Interviewer: The target is a bacterial hemerythrin-like domain-containing protein: MKFTIPLPLQHEHEALHEELRLATQAEGEVGEAAKTLAQLMHPHFVKEDQFALPPLGLLAALARGEWSAEMAEVLTLTDQLEAELPQMLAEHKAIVAALNTLRDAAARTGRSDIVTFAEALTEHARTEEEVMYPAAVLVGQVVRQRLSPRAPTAE

The starting design is an antibody Fv: VH: QVQLQESGPGLVKPSETLSLTCSVSGGSDKYYSNTWIRQPPGKGLEWVGYITWDWLENYNPSLKSRITISVAPSKNHFSLELTSMTAADTAVYYCARFPEYPKSPKYYWGQGTLVTVSS VL: DIVMTQSPVSLPVTPGEPASISCNSSQSLLDSDGYNDLDWYLQKPGQSPKLMIYLASNRGFGVPDRFSGSGSGTDFTLKISRVEAEDVGVYYCMQRVQPPWTFGPGTRVDIK

Structure prediction before any mutation:
Amino acid sequence: MKFTIPLPLQHEHEALHEELRLATQAEGEVGEAAKTLAQLMHPHFVKEDQFALPPLGLLAALARGEWSAEMAEVLTLTDQLEAELPQMLAEHKAIVAALNTLRDAAARTGRSDIVTFAEALTEHARTEEEVMYPAAVLVGQVVRQRLSPRAPTAE
Amino acid sequence: QVQLQESGPGLVKPSETLSLTCSVSGGSDKYYSNTWIRQPPGKGLEWVGYITWDWLENYNPSLKSRITISVAPSKNHFSLELTSMTAADTAVYYCARFPEYPKSPKYYWGQGTLVTVSS
Amino acid sequence: DIVMTQSPVSLPVTPGEPASISCNSSQSLLDSDGYNDLDWYLQKPGQSPKLMIYLASNRGFGVPDRFSGSGSGTDFTLKISRVEAEDVGVYYCMQRVQPPWTFGPGTRVDIK
């Protein structure tokens, strides 16, 4: 079974990715700050695409009470997310620091579009920490609970 | 099965621009670095640079102002342009795809192409 | 830039005997995920480099188990437990922990 990031999140990530690309093309200190941010973001986005966010694709089905044995395959991804979560949170701290540098450089040069981007990506990282990563971990917990040797009975 | 093959001129005049293409059969470049590496005759290996599937570029600082690496929209080939060629740029040029994630032994190298800089 | 060094420069070997090649880096090759991003390549005459070891200790595809890698941080070793004639060539270590990616100068392994 393949697990895919929910479409609204895919669209948001694609938009942030494109804005980062455009920011790296800016001249002077803004472009250099964006390139530094891109170096940090690249491996982080890879982890999100590969294992951190795809489990969220099960949220709607699990909330409806749907279940299939193939959903157990998600545990490979959610176990990896749980193992790597401390490092991914540390990456967010480095990314936010780089975003502060970019935002400040953009403000000094009148690039309000890049200020807006930097603030949006900072909020996105906070949403990942407060909502999306915890939700993905909970998906794994729900699926693992459904795999209990003790079958549901008389309910 | 992924295979890489370099193509381009084997002879370039001093001060001209080298243009090489790596043709890739099979596979996707997602989570790989599209990489150029060169080796002067009888010498060691030198990393030229890479571009990732998501446009992150890293170039060797010693060559940085002379390098452009690009990926075709189809992702089935990528290229190197190296400006202002001199005799020091005579080398076998390799294209390669190196895995970034997941960590794996899926390293792909081209056969290499000799580029000679001569008047 | 991370400087990579190798020793010895040249290593004459007798088939059936062990061989060992050292690689040293000017900075730790330990990445943020806890892996040592150190690869070993063998280049035979007229050929492209072949991956022998990745992440300091894992063998590449089709690499015989007589090849092993070890080490951490800045000091790494490639060992061949029993050298065979097809093992001759130049061995390079390479770091991929940060750009610019850098190679060691190579160790030539030849039959005595």

How does it sit?

Designer: Mostly against the target's helices. Numbering each chain sequentially, VH T52, W53, D54, L56 and E100 surround target H42, while VH W55 rests on R21 and VH N58 hydrogen-bonds to Q39. VH Y31 and Y101 cover target V46 and Q50. VL D33 forms a salt bridge with target K47, but lies near acidic E84 and E91. All structures and outcomes here come from a prediction model, not measurement, and real binding may differ.

Interviewer: What does VH N34W + T52P + D54E with VL L30V do?

Designer: It is predicted to be harmful, and the model cannot place the mutant reliably. In the baseline, our best design so far, VH T52 touches target H42 and VH D54 hydrogen-bonds to it. Proline and a longer acid may disturb that loop, though the mutations cannot be separated.

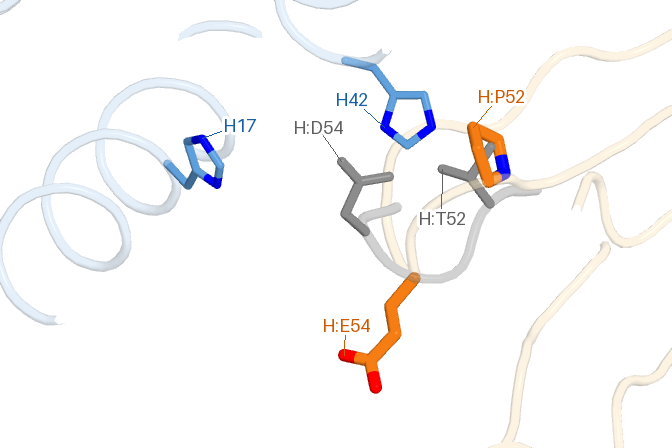
VH T52P + D54E by target H17 and H42, with old side chains gray, new ones orange and target residues blue. The close-ups each come from a single predicted structure, whose polar contacts are dashed; the text follows the consensus of the predictions, so the two can differ.

Interviewer: And VH T52L + L56E + P102L with VL S32D?

Designer: A large predicted loss, with no dependable placement. VH L56 lies against target A38, Q39 and H42, so glutamate would put a charge where a nonpolar side chain fits. That is one possible cause.

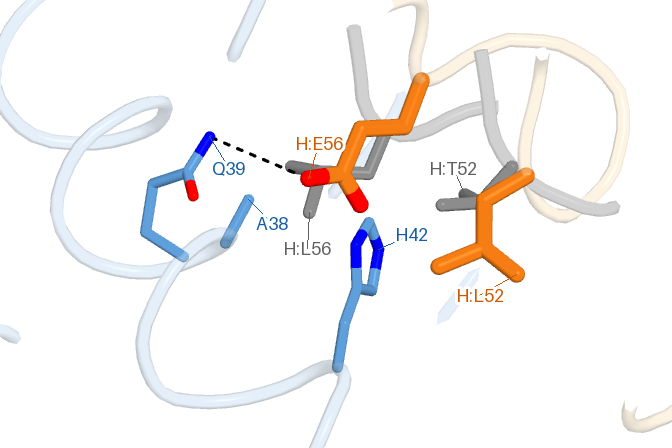
VH L56E + T52L near target A38, Q39 and H42.

Interviewer: How about VH K30R + Y31N + T52S + E57Y?

Designer: That mutant is a much poorer predicted binder, and its position is uncertain. VH Y31 spans target V46, D49 and Q50, hydrogen-bonding to the last. Asparagine probably cannot cover that surface, and serine at VH 52 offers target H42 less than threonine.

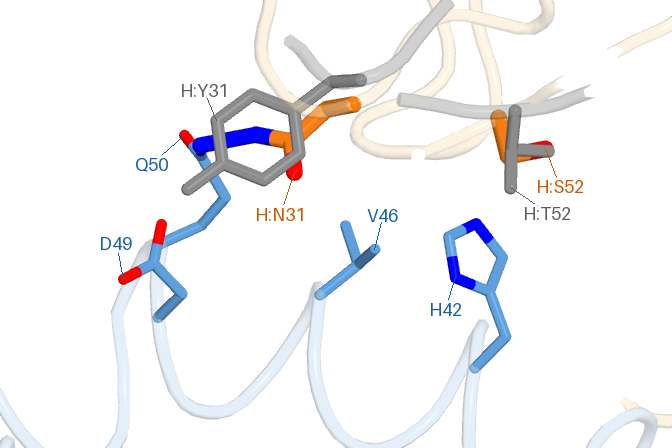
VH Y31N + T52S with target H42, V46, D49 and Q50.

Interviewer: What about VH K30E + Y31F + E100D with VL S32Y?

Designer: It is predicted to bind far more weakly, with no clear docking. Phenylalanine lacks the hydroxyl of VH Y31, and aspartate may be too short to keep VH E100's hydrogen bond to target H42. Conservative swaps can still remove polar contacts.

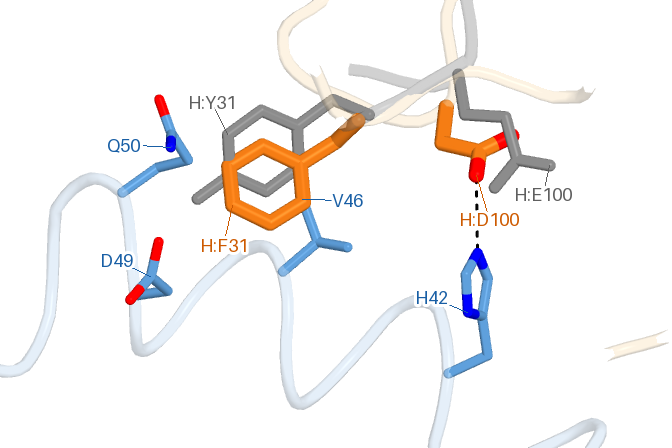
VH Y31F + E100D with target H42, V46, D49 and Q50.

Interviewer: What happens with VH Y101A + VL N58K?

Designer: A predicted gain, so both mutations enter the baseline. Alanine still touches target Q50 but gives up the tyrosine's contact with V46 and hydrogen bond to Q80. VL D33 also loses its salt bridge to target K47, and VL 58 has no lasting contact before or after. The contacts don't explain the gain.

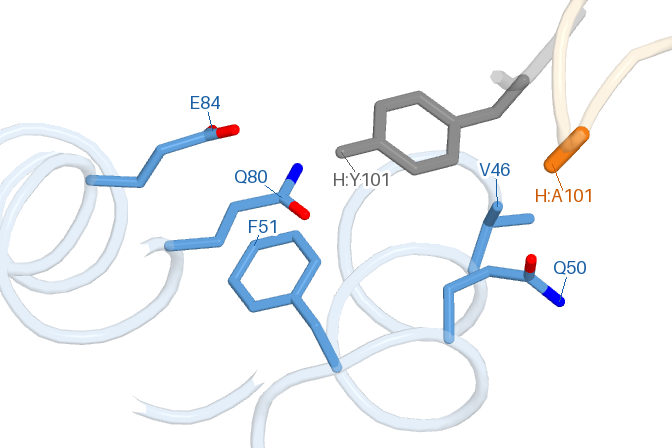
VH Y101A with target V46, Q50, F51, Q80 and E84.

Interviewer: And VH Y31R + W55E?

Designer: This pair is predicted to be very harmful, leaving the binding arrangement unresolved. VH Y31 only grazes target D49 and Q50 in this baseline, while VH W55 rests on R21. Glutamate could pair with that arginine, but perhaps cannot replace a broad ring.

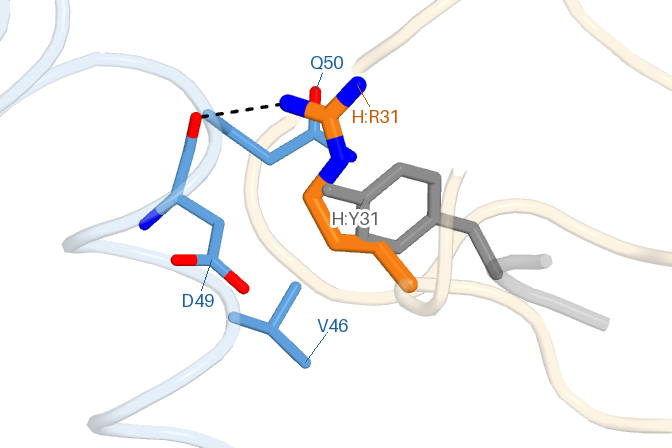
VH Y31R near target V46, D49 and Q50.

Interviewer: What comes of VH A101Y + S104N + Y107F with VL D33S?

Designer: The mutant is a better predicted binder and becomes the baseline. The restored tyrosine lies against target V46, Q50 and F51 and hydrogen-bonds to Q80. VL S33 hydrogen-bonds to target E84, where aspartate had no lasting contact, and a neutral hydroxyl plausibly suits that acidic patch better. VH 104 and 107 stay off the target. No mutation can take the credit alone.

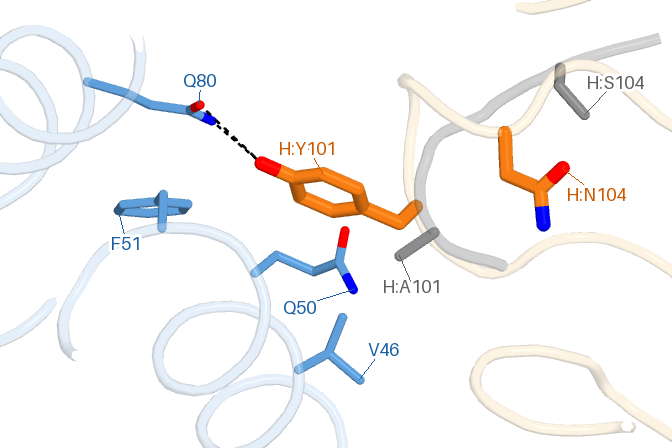
VH A101Y + S104N with target V46, Q50, F51 and Q80.

Interviewer: How does VH Y32L + D54G + K103P with VL L30V fare?

Designer: It is predicted to be helpful, and the whole set is kept, although none of the new residues holds a contact. VH D54's contacts with target H17 and H42 disappear. Instead VH W53 leaves V46, settles against H17 and F45, and hydrogen-bonds to H42. Glycine may give the loop freedom to seat that tryptophan. Meanwhile VH Y31 loses target Q50, and VH Y101 loses its bond to Q80.

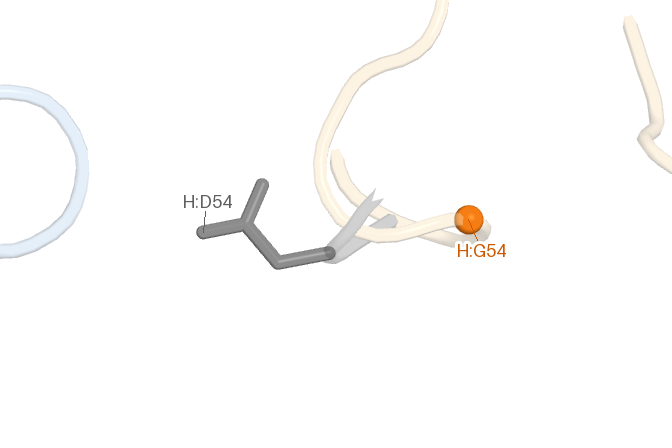
VH D54G, with the old binder laid onto the new pose and no target residue near enough to draw.

Interviewer: What about VH Y101I + VL S33R?

Designer: The predicted loss is large, and no trustworthy complex emerges. Isoleucine replaces the flat ring lying over target V46, Q50 and F51. VL S33 now hydrogen-bonds to both target K47 and E84, so arginine may crowd the site or repel the lysine.

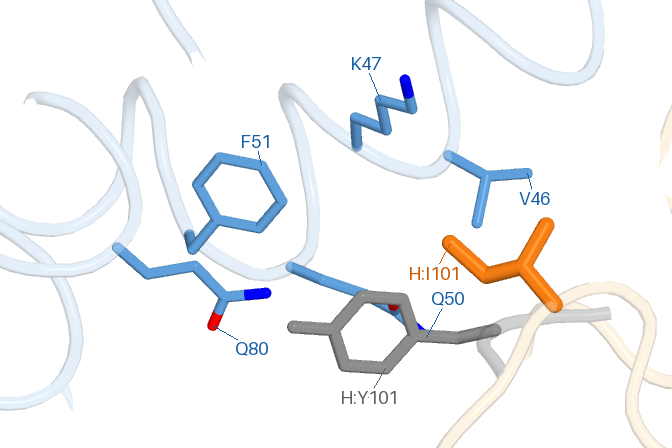
VH Y101I with target V46, K47, Q50, F51 and Q80.

Interviewer: And VH Y31S + W55E + N58W + E100T?

Designer: It is predicted to bind much more weakly, without a settled position. VH W55 now stretches across target H17, L20, R21, T24 and A38, a patch glutamate is unlikely to cover. The other mutations replace hydrogen-bond partners of target D49, Q39 and H42.

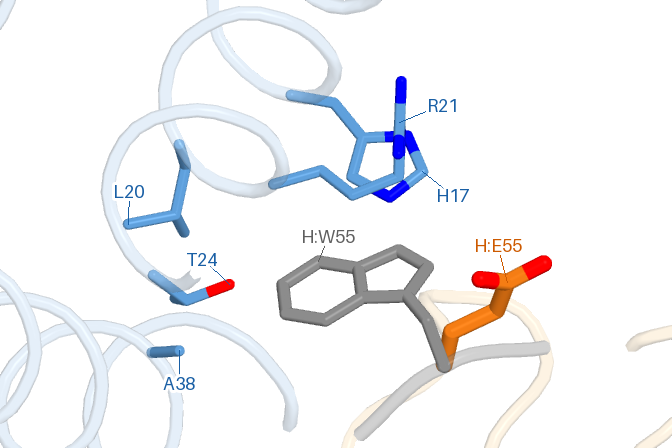
VH W55E near target H17, L20, R21, T24 and A38, with the mutant laid onto the baseline's pose.

Interviewer: How about VH Y31E + N58I + Y101H with VL S33G?

Designer: A far poorer predicted binder, which the model cannot dock with certainty. Glutamate at VH 31 would face target D49, probably trading a hydrogen bond for repulsion. Isoleucine and glycine lack polar side chains for target Q39, K47 and E84, and histidine offers V46 and F51 a smaller ring.

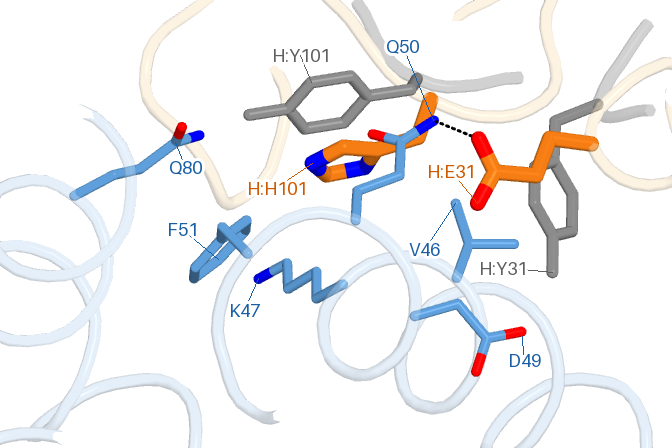
VH Y101H + Y31E with target V46, K47, D49, Q50, F51 and Q80.

Interviewer: What does VH N58R + Y101L do?

Designer: It is predicted to be strongly harmful, and placement is again unreliable. Arginine may be too long to reproduce asparagine's bond to target Q39. Leucine may fit V46 and F51 less well than tyrosine, though the earlier alanine mutant suggests the ring is not always required.

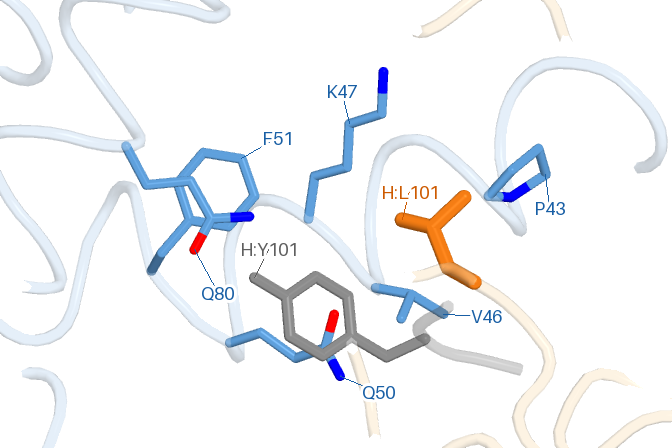
VH Y101L with target P43, V46, K47, Q50, F51 and Q80.

Interviewer: And VH Y101G + VL S32E?

Designer: A large predicted loss, with the orientation left in doubt. Glycine removes the VH 101 side chain entirely. VL S32 hydrogen-bonds to target K47 and E91 and touches Q87, so glutamate might attract the lysine but be repelled by E91.

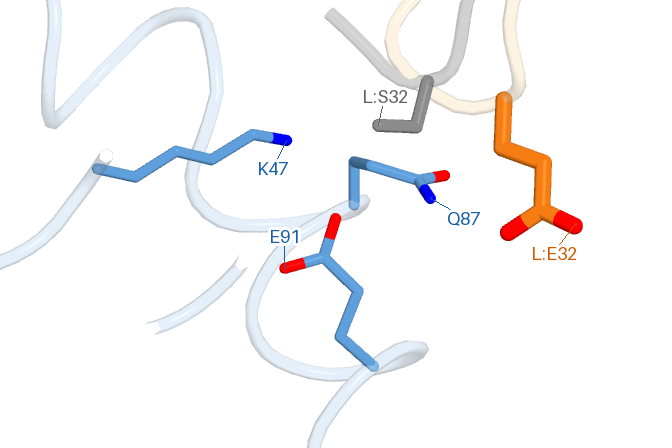
VL S32E with target K47, Q87 and E91.

Interviewer: What about VH L32D + G54D with VL Y35N + K58N?

Designer: This mutant is predicted to bind far more weakly. VH D54 regains target H17 and its hydrogen bond to H42, and VH E100 picks up V46. However, VH W53 loses its own bond to H42, VH W55 no longer rests on H17, and VH Y31 leaves V46. That suggests aspartate competes with the tryptophans. VL Y35N also removes a hydrogen bond to target Q80, so the blame may be shared.

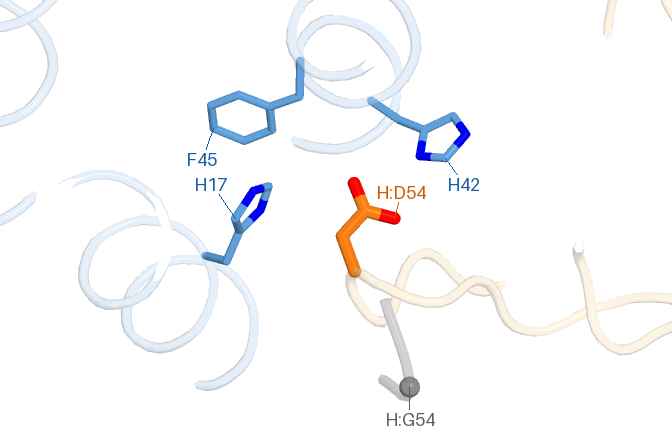
VH G54D near target H17, H42 and F45, with the old binder laid onto the new pose.

Interviewer: How does VH N58P + VL S33N fare?

Designer: It is a much poorer predicted binder, with no convincing fit. Proline cannot offer asparagine's hydrogen bond to target Q39 and may strain the backbone. Asparagine at VL 33 is still polar, but might not fit between target K47 and E84 as serine does.

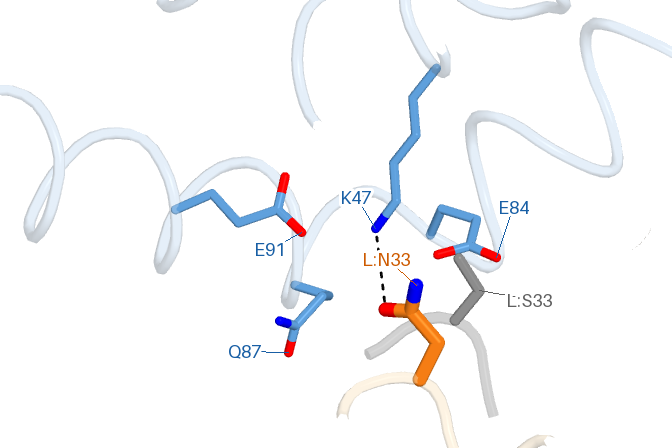
VL S33N with target K47, E84, Q87 and E91.

Interviewer: And VH Y31H + W53Q + N58Y with VL S33H?

Designer: The set is predicted to be very harmful, and the complex is poorly defined. VH W53 nestles among target H17, L20, M41, H42 and F45, a largely nonpolar site that glutamine would probably underfill. The hydrogen-bond partners of target D49, Q39, K47 and E84 change too.

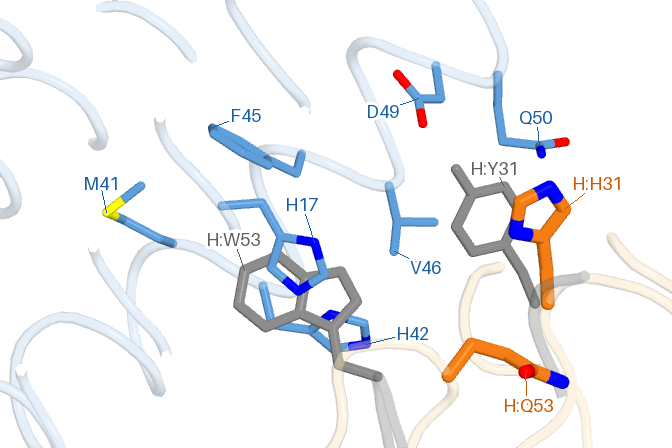
VH Y31H + W53Q near target H17, M41, H42, F45, V46, D49 and Q50, with the mutant laid onto the baseline's pose.

Interviewer: What happens with VH N58I + E100Y and VL V30L + G60A?

Designer: The predicted loss is large, and the model finds no firm placement. The VH mutations replace the side chains bonding to target Q39 and H42, a likelier cause than the VL mutations, which fall at positions without lasting contacts.

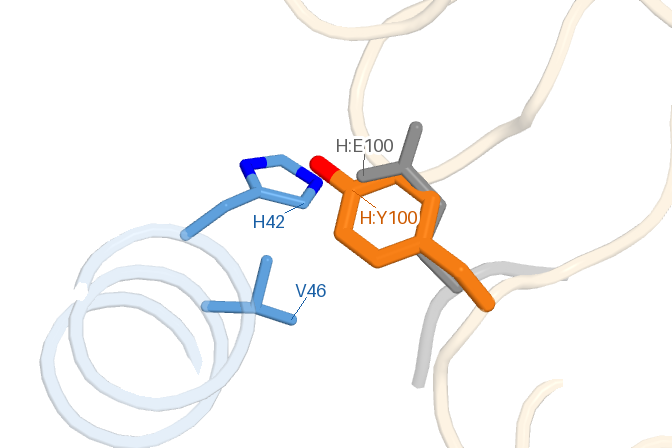
VH E100Y near target H42 and V46, with the mutant laid onto the baseline's pose.

Interviewer: Which design is best overall?

Designer: The one carrying VH Y32L + D54G + K103P + S104N + Y107F and VL L30V + D33S + N58K. It is a far better predicted binder than the start, with a confidently modelled interface: VH: QVQLQESGPGLVKPSETLSLTCSVSGGSDKYLSNTWIRQPPGKGLEWVGYITWGWLENYNPSLKSRITISVAPSKNHFSLELTSMTAADTAVYYCARFPEYPPNPKFYWGQGTLVTVSS VL: DIVMTQSPVSLPVTPGEPASISCNSSQSLVDSSGYNDLDWYLQKPGQSPKLMIYLASKRGFGVPDRFSGSGSGTDFTLKISRVEAEDVGVYYCMQRVQPPWTFGPGTRVDIK

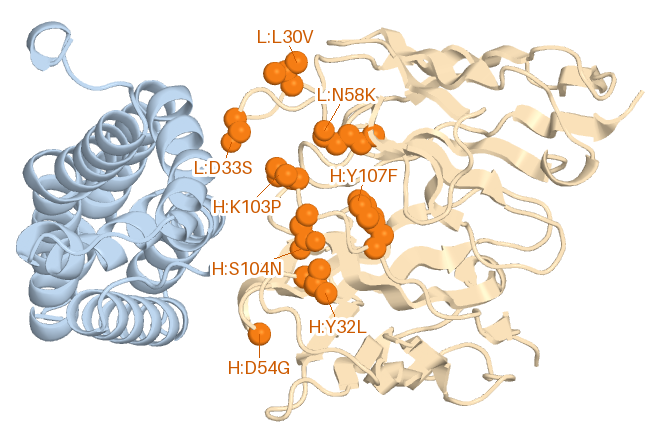
The final complex, with the target pale blue, the binder pale orange and side chains differing from the start as orange spheres.

Interviewer: What does this target want from a binder?

Designer: The predictions favor tryptophans at VH 53 and 55, covering the target from H17 and L20 across to A38 and F45, with glycine between them. They favor VH T52, L56 and E100 around target H42, and asparagine at VH 58 bonding to Q39 alongside the VH E57 backbone. Tyrosines suit VH 31 and 101, over target V46, D49 and F51, and VL 35, facing Q80. Small neutral hydroxyls at VL 32 and 33 suit the mixed charges of target K47, E84 and E91.

The predictions discourage shrinking the tryptophans, crowding or charging those serines, and placing acids at VH 54 or opposite target D49. Since every mutant combines mutations, these preferences remain inferences.